A tryptophan on a helical face of the CRISPR type III-B/RAMP module-associated protein Cmr5, from Marinobacterium, marks the site addressed here by an 82-residue minibinder. Nothing was measured experimentally: the structures and the effects on binding are all computational predictions.

The target sequence is: MSPRKSVETASRQQTIAQQRAGFALKKVLAVTPDKETANRFKAYANSLPAMIQTNGIGQALAFAKMKGNGRGPEASAWLALYKAVSEWLTTGERGIWPAQQDVMEAIVAGDQYQYQRAHAEAQALLSWIKQFARAEIAGDSHE

The starting binder is: DKEEILKALKKFLNGLKEFAKEEGNEDALKAVEEALETFEESAKEFEDAGGDDDELFEEIFDEFIDDMIEIKKLIEEFEENQ

Modelled complex:
């Protein structure tokens, strides 16, 4: 047995909470260079949790996907937000539907248990995106 | 680009520092200040090592994420008690 290898592996392995926070951070960083898209991405990330709660994750994500089909910063922001949630739910180590390419097809085919998990994971991811957006706003005010 | 990412991470910490001050959240402010101090030391070590040590970069990123988890918890607890 290799104690050093085990220690190194343990020190670099991430919990689901660490993976979620890191994933959210990377998605926020990806939109940050385009200020107009980033501002709208933040606003929509603040709105999407309520839409999921009120209308269900399927309808909320279908709306985001539809809005993302246009042009301009609004469409770019909706598309980025849709893809962030879709990727979190369909790829990665802890994806609910790791074999799917897009979350809308997965939701239609999924069962009630997967739907409930998807709802919870989408809300947890969006909570992190909101936190990082909050930090950006405060930082911009003092720069 | 690892240097650009580190600049962005420091910006997030500075933003949270100002947010904690405005909110009057002393616990979060202390946690952010400690995270900034550690981050700056690690970023200097990364720069001194040539700015291309993938293992050190990943350690800095992972520690940043751990700090964000703690800070988020402190902010949420404070706001729940308001």
């Amino acid at each position: 047995m290799s104690p050093r290898k085990s220690v190194e592996t343990a020190s670099r392995q991430q919990t689901i909470a660490q993976q979620r926070a890191g994933f959210a951070l990377k998605k926020v960083l990806a939109v940050t260079p385009d200020k107009e898209t980033a501002n709208r991405f933040k606003a929509y990330a603040n709105s999407l949790p309520a839409m999921i709660q009120t209308n269900g994750i399927g309808q909320a994500l279908a709306f985001a996907k539809m809005k993302g089909n246009g042009r301009g910063p609004e469409a770019s922001a909706w598309l980025a937000l849709y893809k962030a949630v879709s990727e979190w739910l369909t790829t990665g180590e802890r994806g609910i539907w790791p074999a799917q390419q897009d979350v809308m097809e997965a939701i239609v085919a999924g069962d009630q248990y997967q739907y409930q998990r998807a709802h919870a994971e989408a809300q947890a991811l969006l909570s992190w995106i909101k936190q990082f957006a909050r930090a950006e706003i405060a930082g911009d005010s003092h720069e | 680009d690892k240097e650009e990412i580190l600049k962005a991470l420091k910006k997030f910490l500075n933003g949270l520092k100002e947010f904690a001050k405005e909110e009057g959240n002393e616990d979060a402010l202390k946690a952010v200040e400690e995270a900034l101090e550690t981050f700056e030391e690690s970023a200097k070590e990364f720069e001194d090592a040539g700015g291309d040590d993938d293992e050190l970069f990943e350690e800095i990123f992972d520690e940043f994420i751990d700090d964000m988890i703690e800070i988020k918890k402190l902010i949420e607890e404070f706001e729940e008690n308001q």

The tryptophan, W128, meets M68, I69 and K72 of the binder's third helix, which also lies against the target from Q14 to K26. The binder's first helix reaches from target L25 and L29 across F132 to the C-terminal tail. Each variant is built on, and compared with, the best design so far, called the template.

The E18K variant's engagement with the target likely intensifies greatly. In helix 1, the glutamate hydrogen-bonds to target H142, whereas the lysine only rests against it. Elsewhere, binder F12 gains contact with target V28, and binder D62 loses its hydrogen bond to target Q14. A positive charge may better suit the acidic tail, which carries D140 and E143. This variant becomes the template.

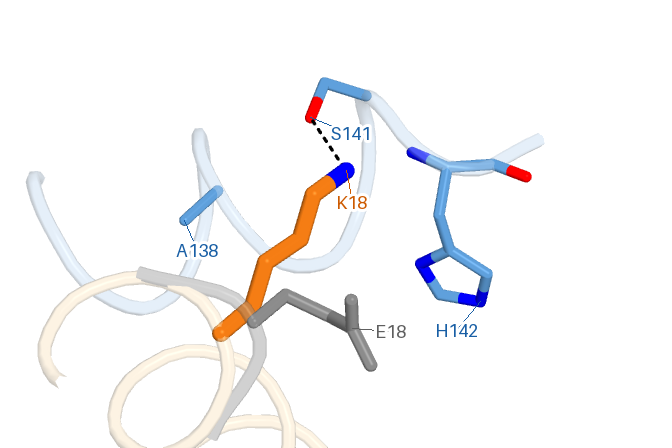
E18K near target A138, S141 and H142, with the old side chain gray, the new one orange and target residues blue. Dashes in these pictures mark polar contacts in a single prediction; the text counts only contacts that most of the models share.

For this binder, K11R+F12I is predicted to hinder binding. In helix 1, the salt bridge from position 11 moves from target D140 to E136. Isoleucine keeps the phenylalanine's contacts with target F132, A135 and E136 but misses L25, V28 and L29, and binder E79 loses its bridge to target R134. The cost cannot be assigned to either substitution alone.

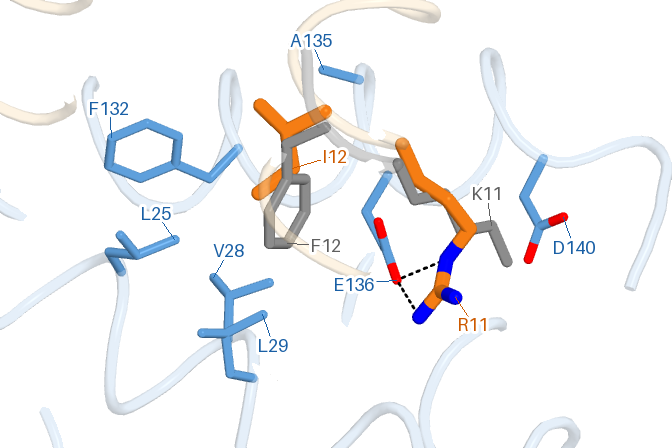
K11R+F12I beside target L25, L29, F132, E136 and D140.

Provided L9K+F12L+I65V is present, the binder's hold is expected to loosen sharply. In the template, L9 and F12 cover the target's nonpolar patch around L25, while I65 fits against target Q18, A21 and G22. The variant cannot be placed reliably, perhaps because it adds a charge to this patch while shrinking the other side chains.

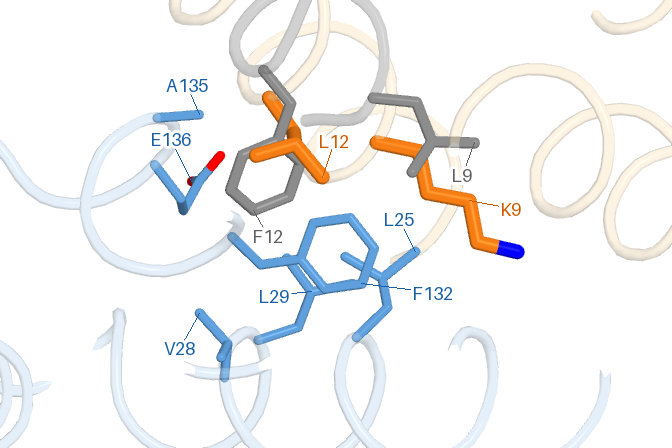
L9K and F12L facing target L25, V28, L29 and F132.

If K11R+D62N is tested, it is predicted to come out far behind the template. Arginine again trades target D140 for E136, now also touching G139, while N62 in helix 3 gains a hydrogen bond to target Q14. The recurrence casts suspicion on K11R, although these contacts do not explain so large a drop.

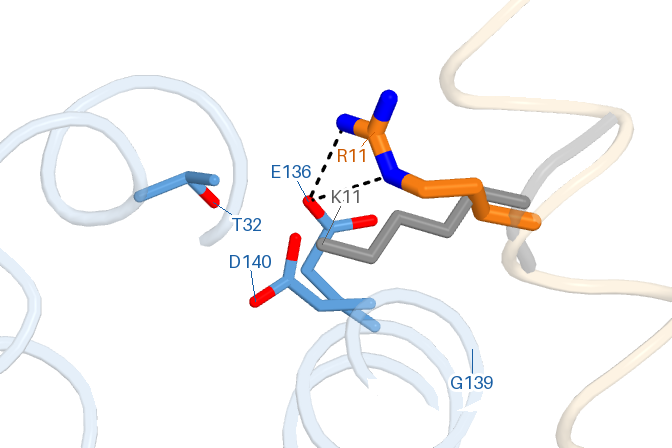
K11R with target T32, E136, G139 and D140.

Carrying S42E+E79D, the binder is severely impaired in predicted binding. The template's S42, in helix 2, hydrogen-bonds to target R4, and its E79, in helix 3, pairs with target R134. Both replacements could in principle pair with arginine, and without a dependable model of the complex the cause remains open.

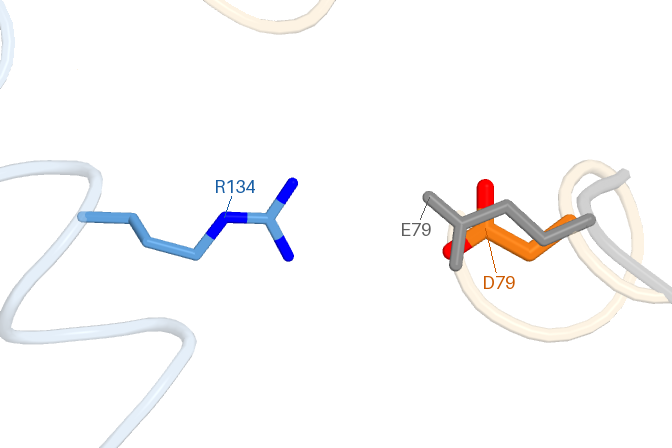
E79D beside target R134.

The I69V variant is modelled as a far weaker binder than the template. The isoleucine sits among target A17, Q18 and W128, and with valine no convincing bound arrangement emerges. Since valine is just one carbon smaller, this isolated substitution suggests that the space beside the tryptophan must be closely filled.

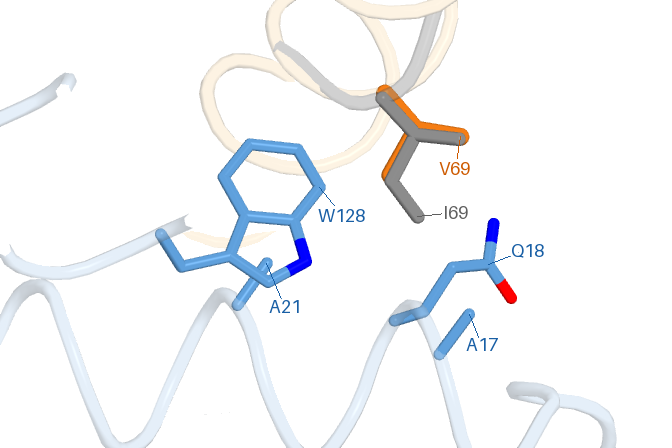
I69V among target A17, Q18, A21 and W128.

The F12Y+M68R variant's predicted engagement fades markedly. Binder F12 and M68 both lie against target F132, with the methionine also touching W128. The new contacts are uncertain, but burying a hydroxyl or a charged guanidinium on this aromatic surface would plausibly be costly.

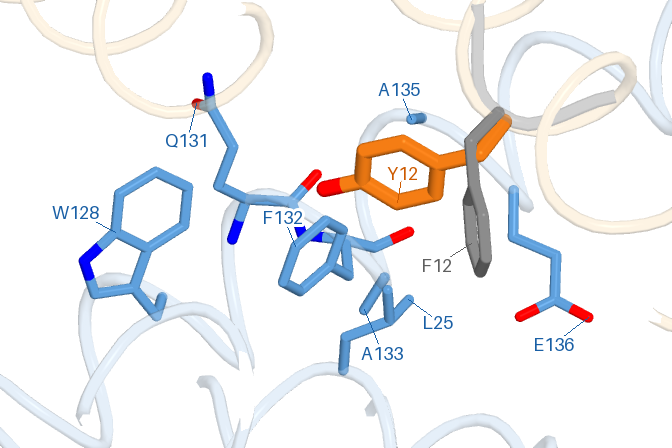
F12Y, with the variant laid onto the earlier design's pose, near target L25, W128 and F132.

For this binder, L16G+K18A greatly hinders computed binding. The template's L16 rests on target A135 and its K18 on target H142, whereas the variant finds no clear placement. Both side chains are cut back, the lysine's charge disappears, and glycine may also destabilize helix 1.

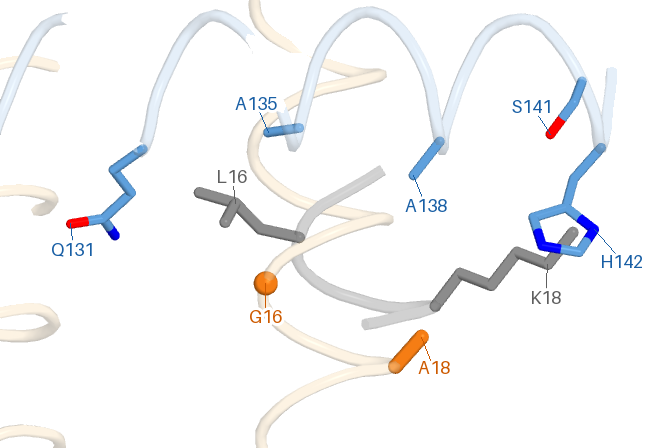
L16G+K18A near target Q131, A135, A138 and H142.

With E59T+I65V+K72Q present, the modelled hold loosens drastically. Along the template's helix 3, E59 touches target K5, I65 lies over A21 and its neighbours, and K72 meets S127, W128 and Q131. The variant's binding geometry is unresolved, and any of these changes could contribute.

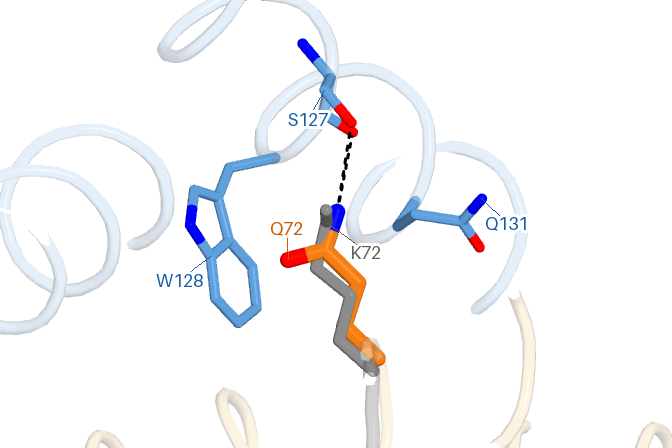
K72Q beside target S127, W128 and Q131.

Tested alone, K72Q is also expected to fall far behind the template. The lysine hydrogen-bonds to target S127 and lies along W128 and Q131, while glutamine yields no trustworthy complex. Lysine's reach, its charge or both therefore seem important, and this substitution could by itself account for the preceding result.

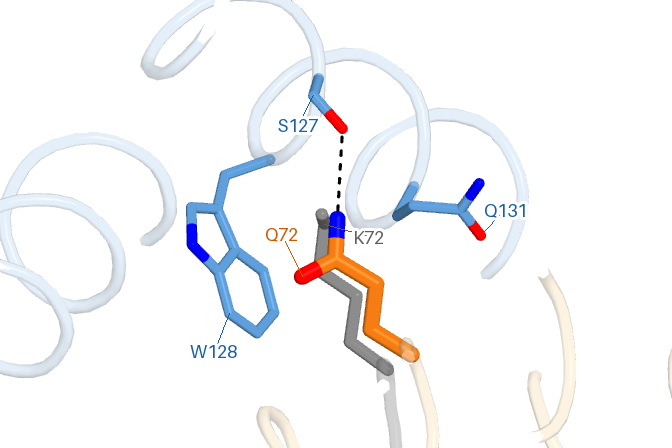
K72Q alone, with target S127, W128 and Q131.

Carrying F12Y+E59D+E79K, the binder is strongly impaired in computed binding, and its position on the target is uncertain. Lysine puts a like charge where E79 pairs with target R134, aspartate shortens the side chain touching target K5, and tyrosine again brings a hydroxyl to a largely nonpolar patch. Each is a possible cause.

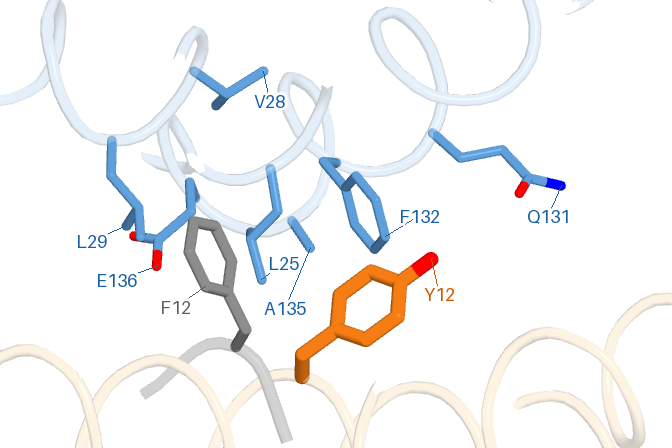
F12Y against target L25, V28, L29 and F132.

The F12A+E59Q+E79R variant is predicted to be a much weaker binder than the template. It removes the ring between target L25 and F132, neutralizes the residue beside target K5, and replaces the acidic partner of target R134 with another arginine. Lost packing and charge repulsion are reasonable suspects, though no reliable structure confirms either.

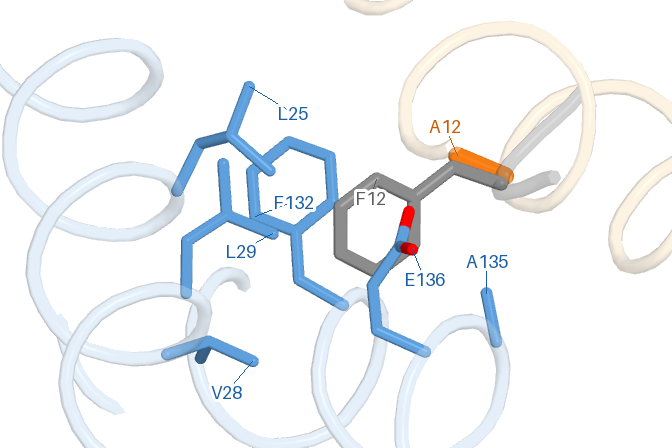
F12A facing target L25, L29, F132 and E136.

The F61Y+D62F variant's engagement is predicted to intensify. In helix 3, tyrosine preserves the contact with target L25, and F62 settles against target Q14, where the aspartate has no lasting partner. The added packing is a plausible source of the gain, although the substitutions are not tested separately. Both are carried forward in the new template.

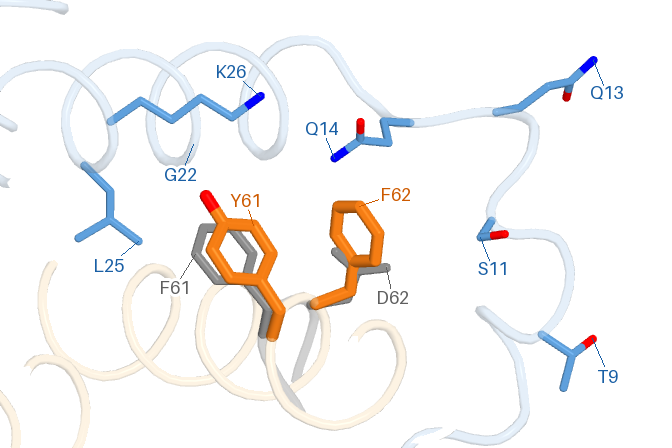
F61Y+D62F near target Q14, G22, L25 and K26.

For this binder, K11E+D66N+D67E is computed to hinder binding severely, leaving no well-defined complex. The template's K11 pairs with target D140 and its D66 hydrogen-bonds to target Q18, while D67 makes no persistent contact. Reversing the charge near the acidic tail may be harmful, as may altering the partner of Q18.

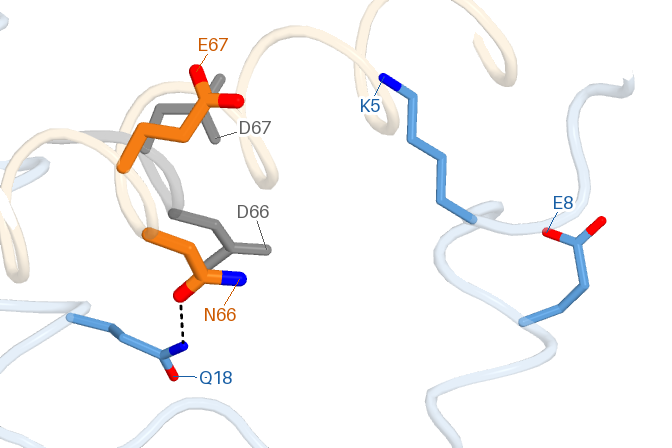
D66N and D67E with target K5, E8 and Q18.

Provided D54E is present, the binder's hold is expected to stay about the same. Neither acid makes a stable target contact from this helix 3 position, so an extra methylene probably has little to affect. The template is retained.

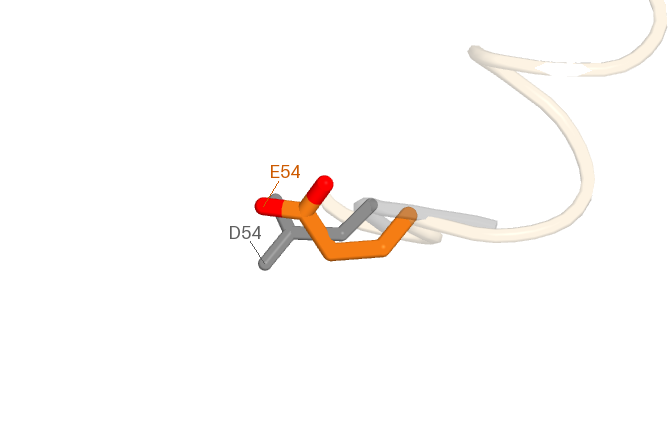
D54E, with no target residue close enough to draw.

If Y61R+E63Y+E76L is tested, the prediction places it far behind the template. Binder Y61 lies on target L25, whereas E63 and E76 only graze target R4 and S127, respectively. The variant cannot be positioned with confidence. Exchanging a ring for a charge beside L25 is one possible explanation.

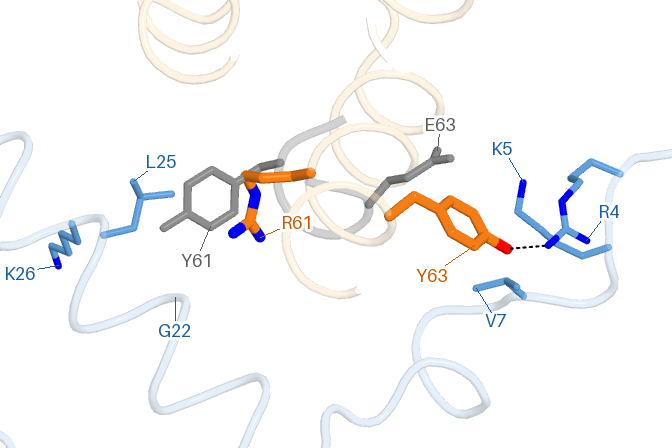
Y61R and E63Y near target R4, K5, L25 and K26.

Carrying F12I+E59Q+E79A, the binder is improved in predicted binding. I12 keeps target F132 and E136 but gives up L25, V28, L29 and A135. Position 59 has no steady partner before or after, and A79 forfeits the salt bridge to target R134. Binder K11 gains packing against target E136 and G139, as does L16 against Q131, while the binder loses contacts from K18 to S141, F64 to F132 and K72 to Q131. Helix 1 may be settling differently, but the contacts do not clearly explain the gain. This variant becomes the template, showing that F12I, earlier unfavorable alongside K11R, is acceptable in this setting.

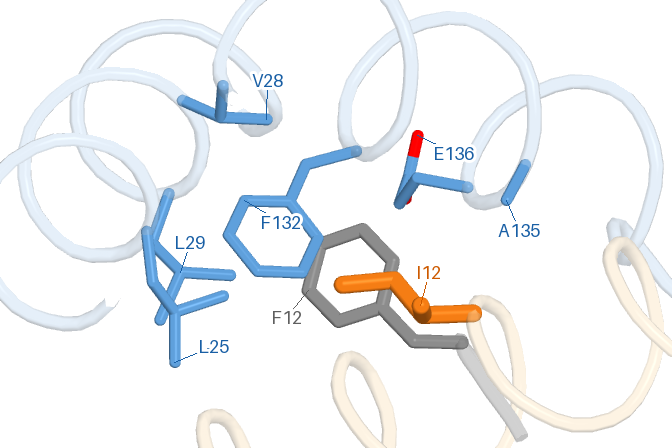
F12I beside target L25, L29, F132 and E136.

The L9M+F64K+I75R variant is computed to be a far weaker binder than the template. M9 still touches target L25, but K64 loses the phenylalanine's contact there. R75 hydrogen-bonds to target Q131, which the isoleucine only brushes, yet brings its charge close to target R134. In helix 1, A8 gains target L29 and K11 bonds to the E136 backbone, while L16 loses A135 and F19 loses A138. Reduced nonpolar packing and repulsion may outweigh the new bonds.

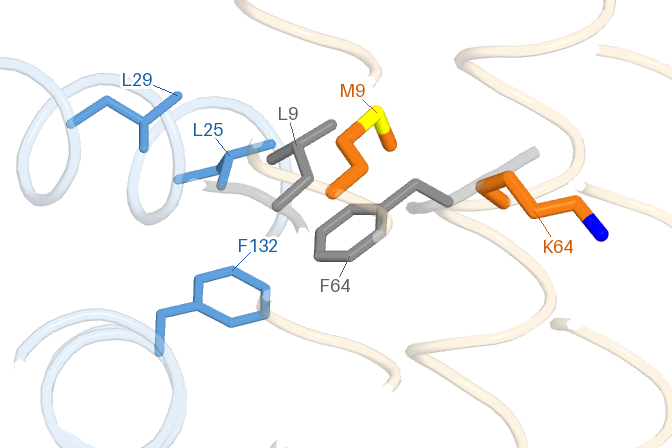
L9M and F64K near target L25, L29 and F132.

The best design overall thus carries F12I+E18K+E59Q+F61Y+D62F+E79A. Its interface is modelled with confidence, and it is predicted to bind far better than the starting binder.

Its sequence is: DKEEILKALKKILNGLKKFAKEEGNEDALKAVEEALETFEESAKEFEDAGGDDDELFEQIYFEFIDDMIEIKKLIEEFAENQ

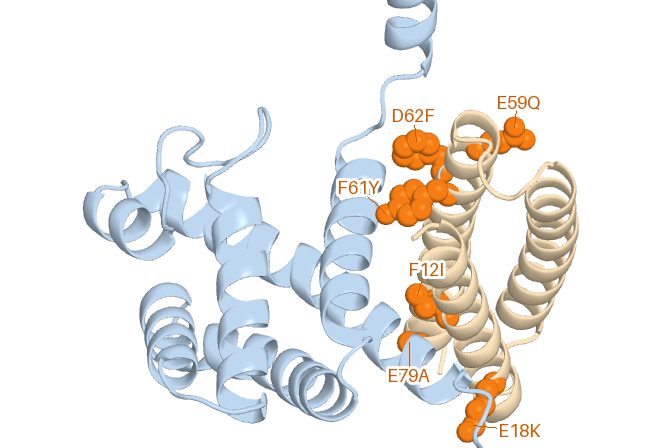
The final complex, with the target pale blue, the binder pale orange and side chains that differ from the start as orange spheres.

Against this target, the predictions favor close packing around W128 and F132. The clearest evidence is for binder I69, where even valine falls short, and K72, which lies along the tryptophan and bonds to target S127. Binder M68 completes that cluster, with I65 nearby and D66 bonding to target Q18. Evidence from combined substitutions favors nonpolar or aromatic side chains at binder positions 9, 61 and 64 around target L25, a sizeable hydrophobic residue at 12, and phenylalanine at 62 alongside tyrosine at 61. Binder L16 and F19 cover target A135.

Near the acidic tail, the predictions favor lysine over glutamate at binder position 18, although it keeps no steady contact in the final model, and more tentatively lysine at 11. The salt bridge to target R134 appears dispensable. The changes to avoid are shortening I69 or K72 and, less certainly, introducing charge into the nonpolar patches or placing positive side chains beside R134.